The starting design is a 63-residue minibinder that lies across a beta sheet of its target, the protein component of ribonuclease P from Thiohalorhabdus denitrificans. All structures and binding effects described here are computed; none have been measured.

Target sequence: MSFGFPQAARIKKPREFQRVFKGGTKTVGRFFVVFALEHAEARPRLGLAVGRKVGNAVFRNRTKRIVRESFRHHQESLGGLDLVVVARGSAARGSPRQLTEDLAACWRRVAHDR

Starting binder: ESELIERFREILRRMSFVSSEFFEFLLEQADDDDDEIDFEIDGEKIKVTARELRELKEYYRNQ

Structure prediction before any mutation:
């Protein structure tokens, strides 16, 4: 069931899938990689991916929370973008402050490079 | 499984992008085929194994 998924965000044609799945930009940080693609809506959208290399479930959930909070604080500069943040294995050895600083730098680069 | 592919495809469609670099980078975050990646887009959560990601990558490459 997809009650939380707006119909307006659906892409209905195979060729539209192809164009959507072609690249955007890739910004590589110390602890994260941010993939970004422009879209017509002003409100930015966040996806995140955190694998086992980051650590156990407690550590992965903490990492996800840091990403969500950083995104929320920077939303004004990220308008018009779809973003997917992937945590690198190195995030397992980063402090919360270091992770937050790396994300902030990534957001600035993503916003600047459009 | 085709059901997993359909669900993952729907989630990625909401974010309006996927690239070969994206799949390759995700696969680098796993050592074994059974390693799981926690994936969350627009409030929807799914766990995807490295094996499943390779299947999805091949699916999109052949489109």

The binder's second helix and the loop before it rest F17, F22, F25 and L26 on a hydrophobic patch that includes the target's V33, F35, L37, V84 and V86. Alongside, its first strand pairs with the target's L48 and V50 through the backbones of E40 and D38, whose acidic side chains reach the target's R60, K64 and R68. Each variant is built on the baseline, the best design so far, and compared with it.

What happens with E36→Y and E40→Y in the binder's first strand?

Prediction: Affinity is much lower. E36 only grazes the target, but E40 lies against the target's L48 and forms a salt bridge with its R68. Tyrosine cannot supply that charge, which may explain the loss, although the variant has no reliable pose to inspect.

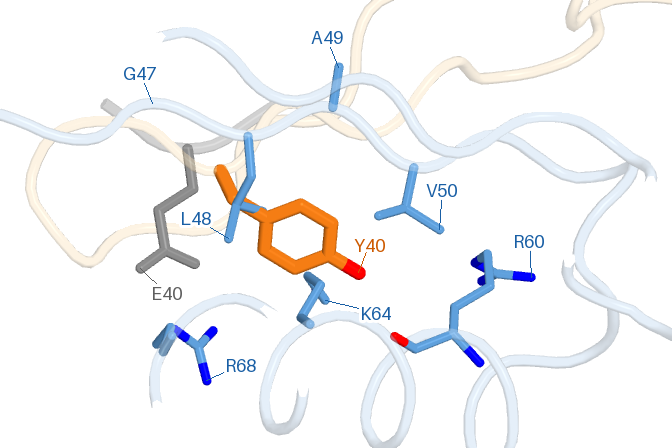
E40→Y overlaid on the baseline pose near target L48, K64 and R68, with the old side chain gray, the new one orange and target residues blue. The close-ups each come from a single predicted structure, whose polar contacts are dashed; the text follows the consensus of the predictions, so the two can differ.

How does the binder respond to R13→E, E21→I and D42→M?

Prediction: Affinity is about the same, and the baseline stays. These positions, in the first helix, second helix and hairpin loop, start with little or no target contact. M42 now leans on the target's R45, while E13 and I21 merely brush its A9 and F35, to no net benefit.

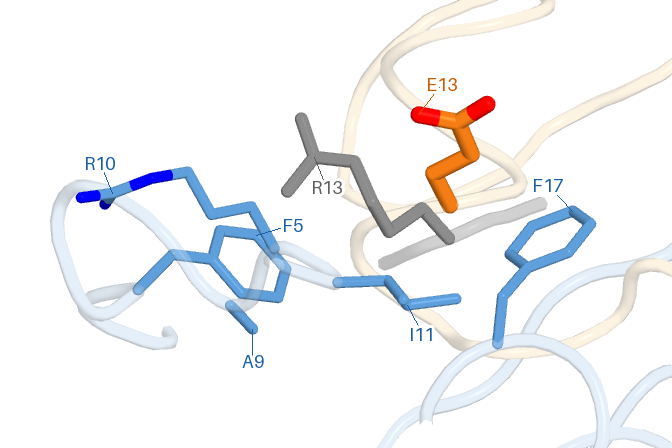
R13→E with target A9, R10, I11 and F17.

What about R13→G in the first helix and F22→Y in the second?

Prediction: This is expected to be a weaker binder. R13 has no lasting contact, whereas F22 sits on the target's F35 and V84. The new pose is uncertain, but tyrosine could push a hydroxyl into that greasy patch, and glycine could loosen the helix.

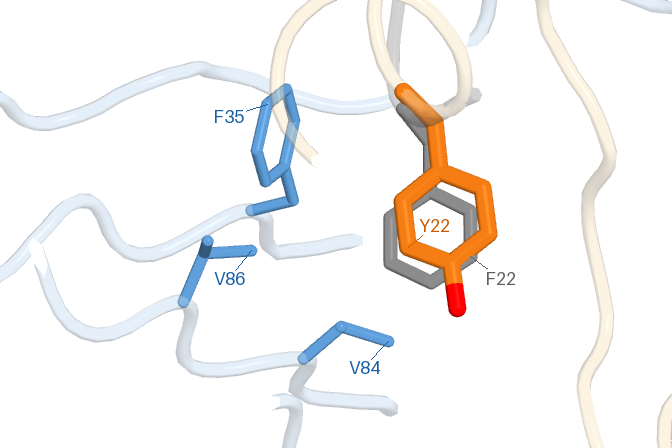
F22→Y with target F35, V84 and V86.

Do V18→T in a loop and F39→Y and E40→D in the first strand change things?

Prediction: The variant comes out far behind, with no dependable pose. V18 is peripheral, while F39 covers the target's A49. Aspartate keeps the charge of E40 but is a carbon shorter, so it may fall short of the target's R68. The added hydroxyl at 39 could equally be responsible.

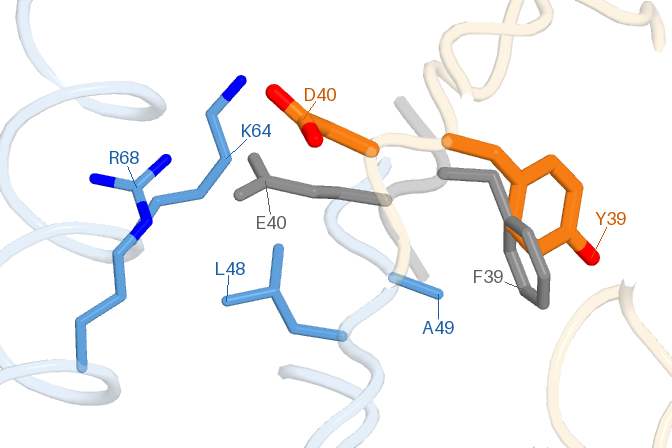
E40→D and F39→Y overlaid on the baseline pose, with target L48, A49, K64 and R68.

What if the second helix takes F25→W and the strand takes E40→M?

Prediction: The pair is computed to be highly unfavorable. F25 lies on the target's V33, F35 and V86, where tryptophan may be too bulky. Methionine has roughly glutamate's reach but cannot form the salt bridge to the target's R68. With no trustworthy pose, both explanations remain open.

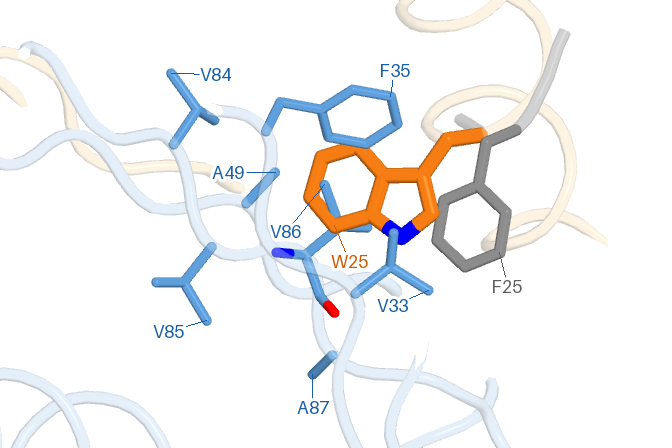
F25→W overlaid on the baseline pose, with target V33, F35 and V86.

Where do S16→G, F22→A and E28→K leave the design?

Prediction: Together they are expected to hurt. In the loop, G16 loses the serine's hydrogen bond to the target's D82. In the second helix, A22 still meets the target's F35 but no longer reaches V84. K28 gives up a backbone hydrogen bond to the target's K53 and puts a positive charge nearby. Any of these could contribute.

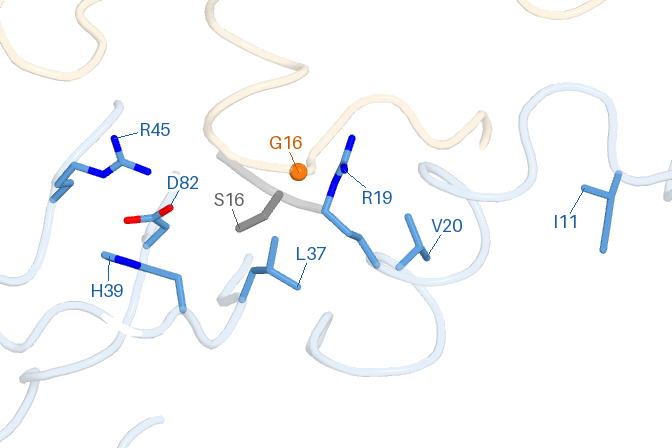
S16→G with target V20, L37 and D82.

What comes of R13→E and M15→I in the first helix?

Prediction: Affinity is higher, and this variant becomes the baseline. The pose shifts: branched, hydrophobic I15 touches the target's V84 as well as the D82 that methionine reached, and the binder's D35 settles against the target's R52. E13 makes no consistent contact, though extra negative charge may suit so basic a target. Neither replacement can be credited alone.

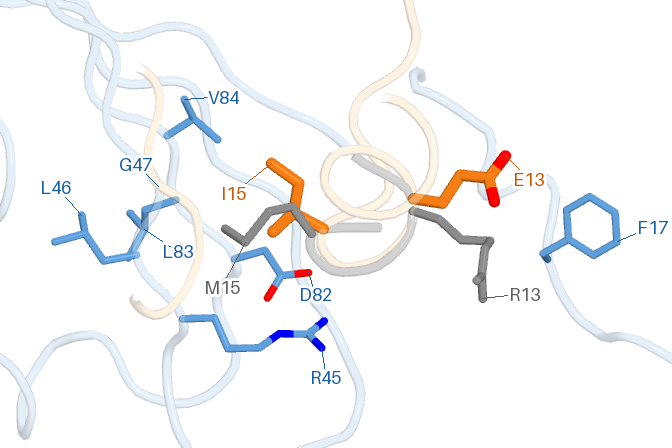
M15→I and R13→E with target F17, R45, D82 and V84.

How do F22→G, F39→L and K45→R fare?

Prediction: Affinity falls steeply, and no convincing pose emerges. Glycine strips the second helix of a ring that covers the target's F35 and V84, and leucine shrinks the strand's side chain over the target's A49. Arginine in the second strand keeps a positive charge where K45 approaches the target's R68. Lost hydrophobic packing is a plausible cause.

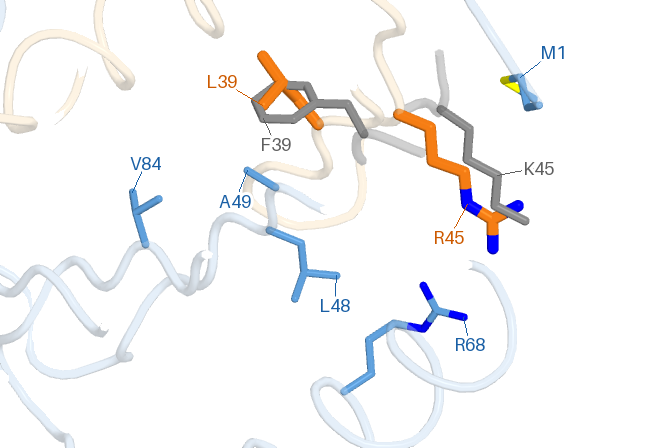
F39→L and K45→R with target L48, A49, R68 and V84.

What is the effect of F25→E and L26→F in the second helix, with I37→M in the strand?

Prediction: This variant comes out ahead, and all three replacements carry forward. E25 retains contact with the target's V33, F35 and V86, presumably through its carbon chain. Position 26 moves from the target's V86 to A49 and V50, while M37 keeps G51 but leaves A49.

As the pose shifts, the binder's F22 spreads onto the target's A49 and V86, and its E21 onto F35. This repacking may outweigh the losses: the binder's Q29 leaves V86, and its E21 and D42 lose salt bridges to the target's K26 and R43.

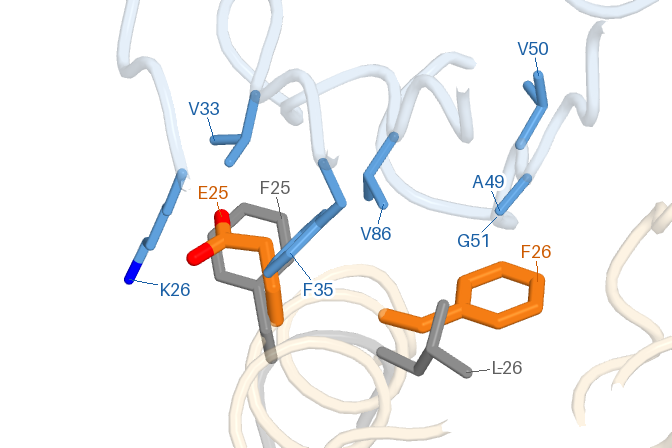
F25→E and L26→F with target V33, F35, A49, V50 and V86.

Do I15→Y, D38→W and Q63→L at the binder's tail make a difference?

Prediction: Affinity is essentially unchanged, so none is kept. W38 preserves the backbone pairing with the target's V50 and trades salt bridges to R60 and K64 for packing on G51, R52 and R60. Y15 rests on the target's R45, and L63 makes no stable contact. New packing, plus a salt bridge from the binder's D31 to the target's K53, may offset the lost charge pairs.

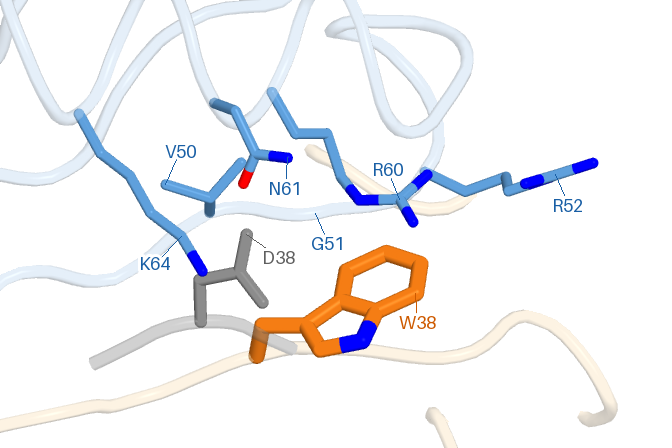
D38→W with target V50, G51, R52, R60 and K64.

What follows from F17→K and V18→L in the loop, with E28→W in the second helix?

Prediction: A much weaker binder is expected, and its placement is unresolved. The binder's F17 nestles among the target's F21, F35, L37 and V84, a pocket probably ill suited to charged lysine. V18 hardly engages the target, and E28 bonds to its K53 through the backbone, so their roles are less clear.

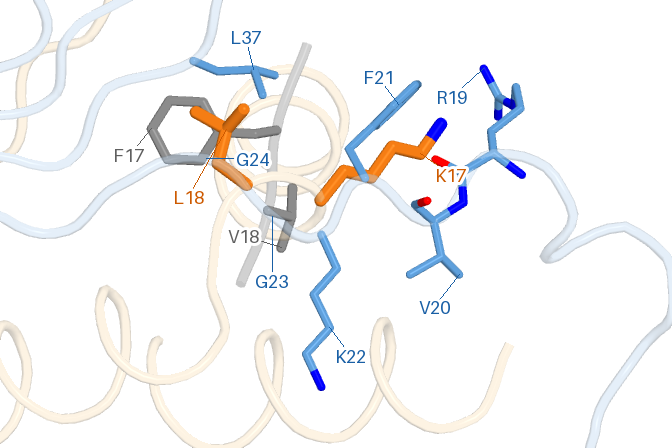
V18→L and F17→K overlaid on the baseline pose, with target V20, F21 and L37.

How does the interface take S16→Y, E25→L and Q29→Y?

Prediction: The set is computed to be strongly unfavorable. S16 is only lightly involved and E25 lies on hydrophobic residues, but Q29, in the second helix, hydrogen bonds to the backbone of the target's R52, K53 and G89. A large ring might disrupt that tight spot, though no reliable pose is available to show it.

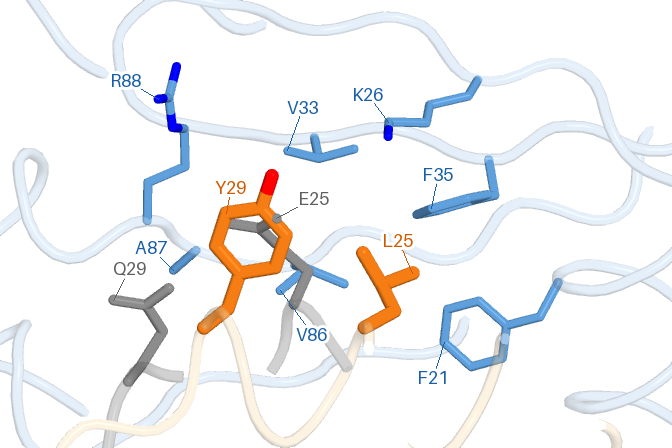
Q29→Y and E25→L with target K26, V33, F35, V86 and R88.

What do F39→Y and E40→N do to the paired strand?

Prediction: They are expected to hurt badly, leaving the pose in doubt. F39 now packs against the target's L48 and A49, where a hydroxyl may be unwelcome. Short, neutral asparagine cannot reproduce the salt bridge from E40 to the target's R68. Every variant altering E40 has fallen far behind, though always with another replacement present.

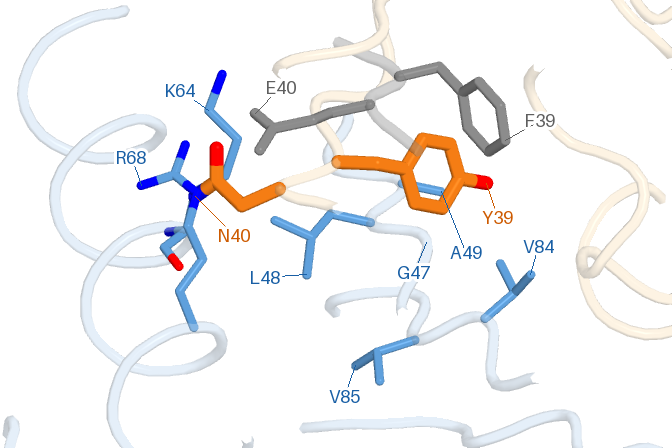
E40→N and F39→Y overlaid on the baseline pose, with target L48, A49, K64 and R68.

And what of I15→G, F17→Y and F26→N?

Prediction: Affinity is far lower, without a well-defined pose. Glycine removes the light contacts of I15, tyrosine adds polarity where the binder's F17 meets the target's F35 and V84, and asparagine replaces the ring over the target's A49 and V50. Their shared loss of hydrophobic character may be the problem.

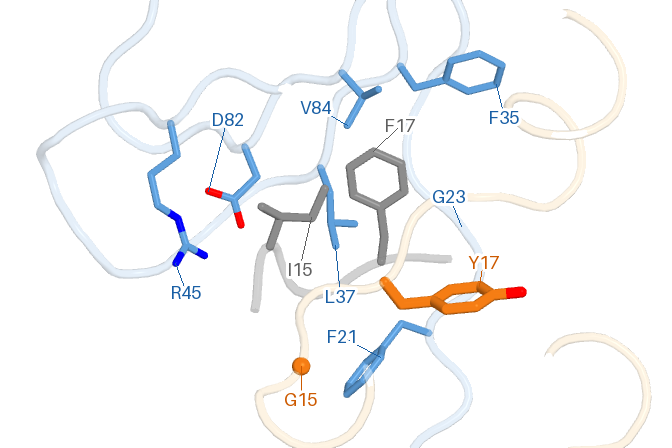
F17→Y and I15→G overlaid on the baseline pose, with target F21, F35, L37 and V84.

What happens in the loops with S16→G and D42→E?

Prediction: A stronger binder is expected, and it becomes the baseline. D42 only skims the target's R45 and L46, whereas the longer E42 forms a salt bridge with R43 and lies along R45. The binder's E13 also gains contact with the target's F17. Glutamate's reach is a plausible explanation, but G16 may contribute flexibility, and by this stage serine has no hydrogen bond to the target to lose.

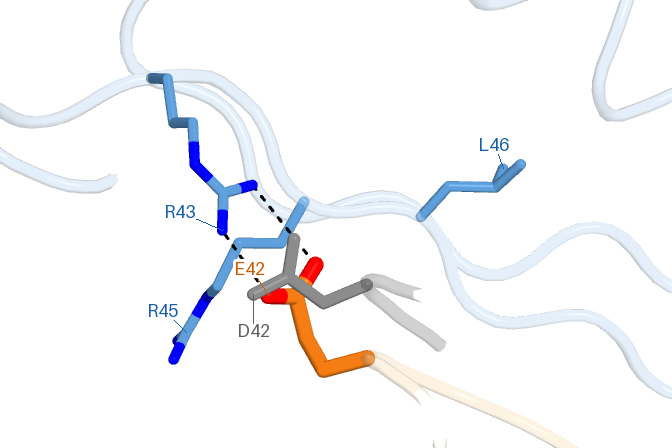
D42→E with target R43, R45 and L46.

How do the loop replacements F17→I, V18→Y and A30→L compare?

Prediction: The variant comes out behind. I17 keeps the target's V84 but swaps F35 for L37. Y18 finds the target's F17, and L30 its G51 and R52. Meanwhile, the binder's F22 slips off A49 and V86, and its F26 trades V50 for V86. Despite further gains along the strand, disturbed central packing seems to cost more than the new contacts return.

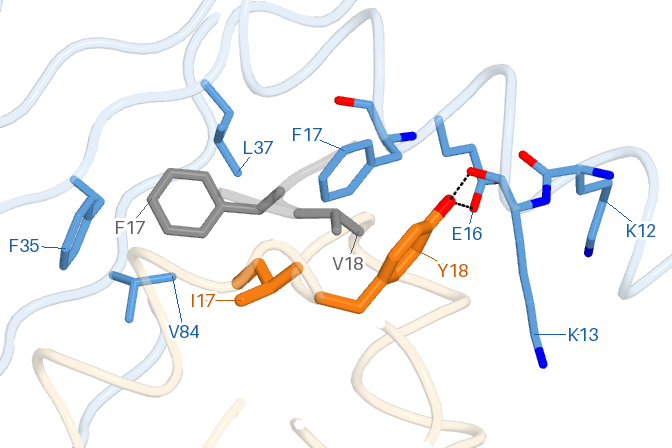
V18→Y and F17→I with target F17, F35, L37 and V84.

What does F17→I do in combination with F22→A?

Prediction: Affinity drops sharply. I17 still covers the target's F35 and V84 and adds L37, but A22 keeps only F35, abandoning A49, V84 and V86. The binder's Q29 loses its backbone bonds to R52 and K53, and its F26 moves from V50 to V84. The gap left at 22 is a likely cause, which new contacts from the binder's R14 and I15 apparently cannot repair.

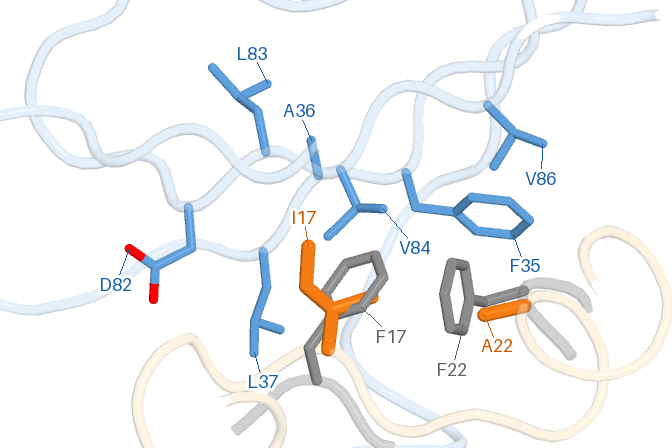
F17→I and F22→A with target F35, L37, V84 and V86.

The best design overall carries R13→E, M15→I, S16→G, F25→E, L26→F, I37→M and D42→E. Its interface is confidently modelled, and its predicted affinity is much higher than that of the start.

Final binder: ESELIERFREILERIGFVSSEFFEEFLEQADDDDDEMDFEIEGEKIKVTARELRELKEYYRNQ

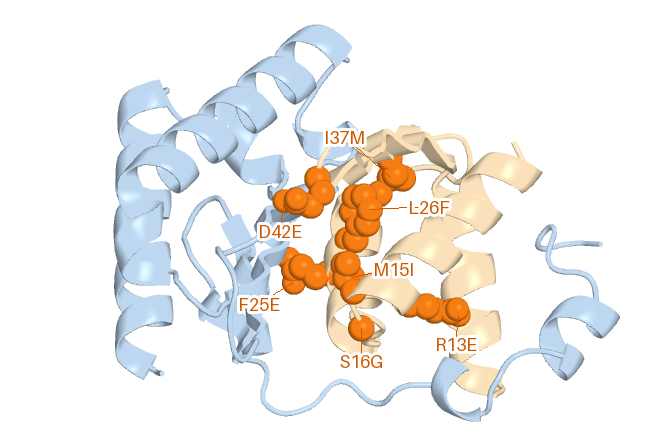
The final complex, with the target pale blue, the binder pale orange and side chains that differ from the start as orange spheres.

For this target, the predictions favor a hydrophobic center with an acidic rim. The center has phenylalanines at binder positions 17, 22, 26 and 39, spread over the target's F35, L48, A49, V50, V84 and V86. The binder's E25 suits the boundary, resting on that patch while forming salt bridges to the target's K26 and R88, and its Q29 ties the helix to the target's backbone.

Along the paired strand and its loop, the predictions favor keeping the backbone hydrogen bonds and offering acids: E36 and D38 toward the target's R60, E40 toward K64 and R68, and E42 toward R43. Position 38 can also take tryptophan in at least one combination. Since replacements always came in groups, individual effects remain inferences, but the pattern argues against shrinking or adding polarity to the central phenylalanines, putting a bulky ring at 29, or giving up the length or charge of E40.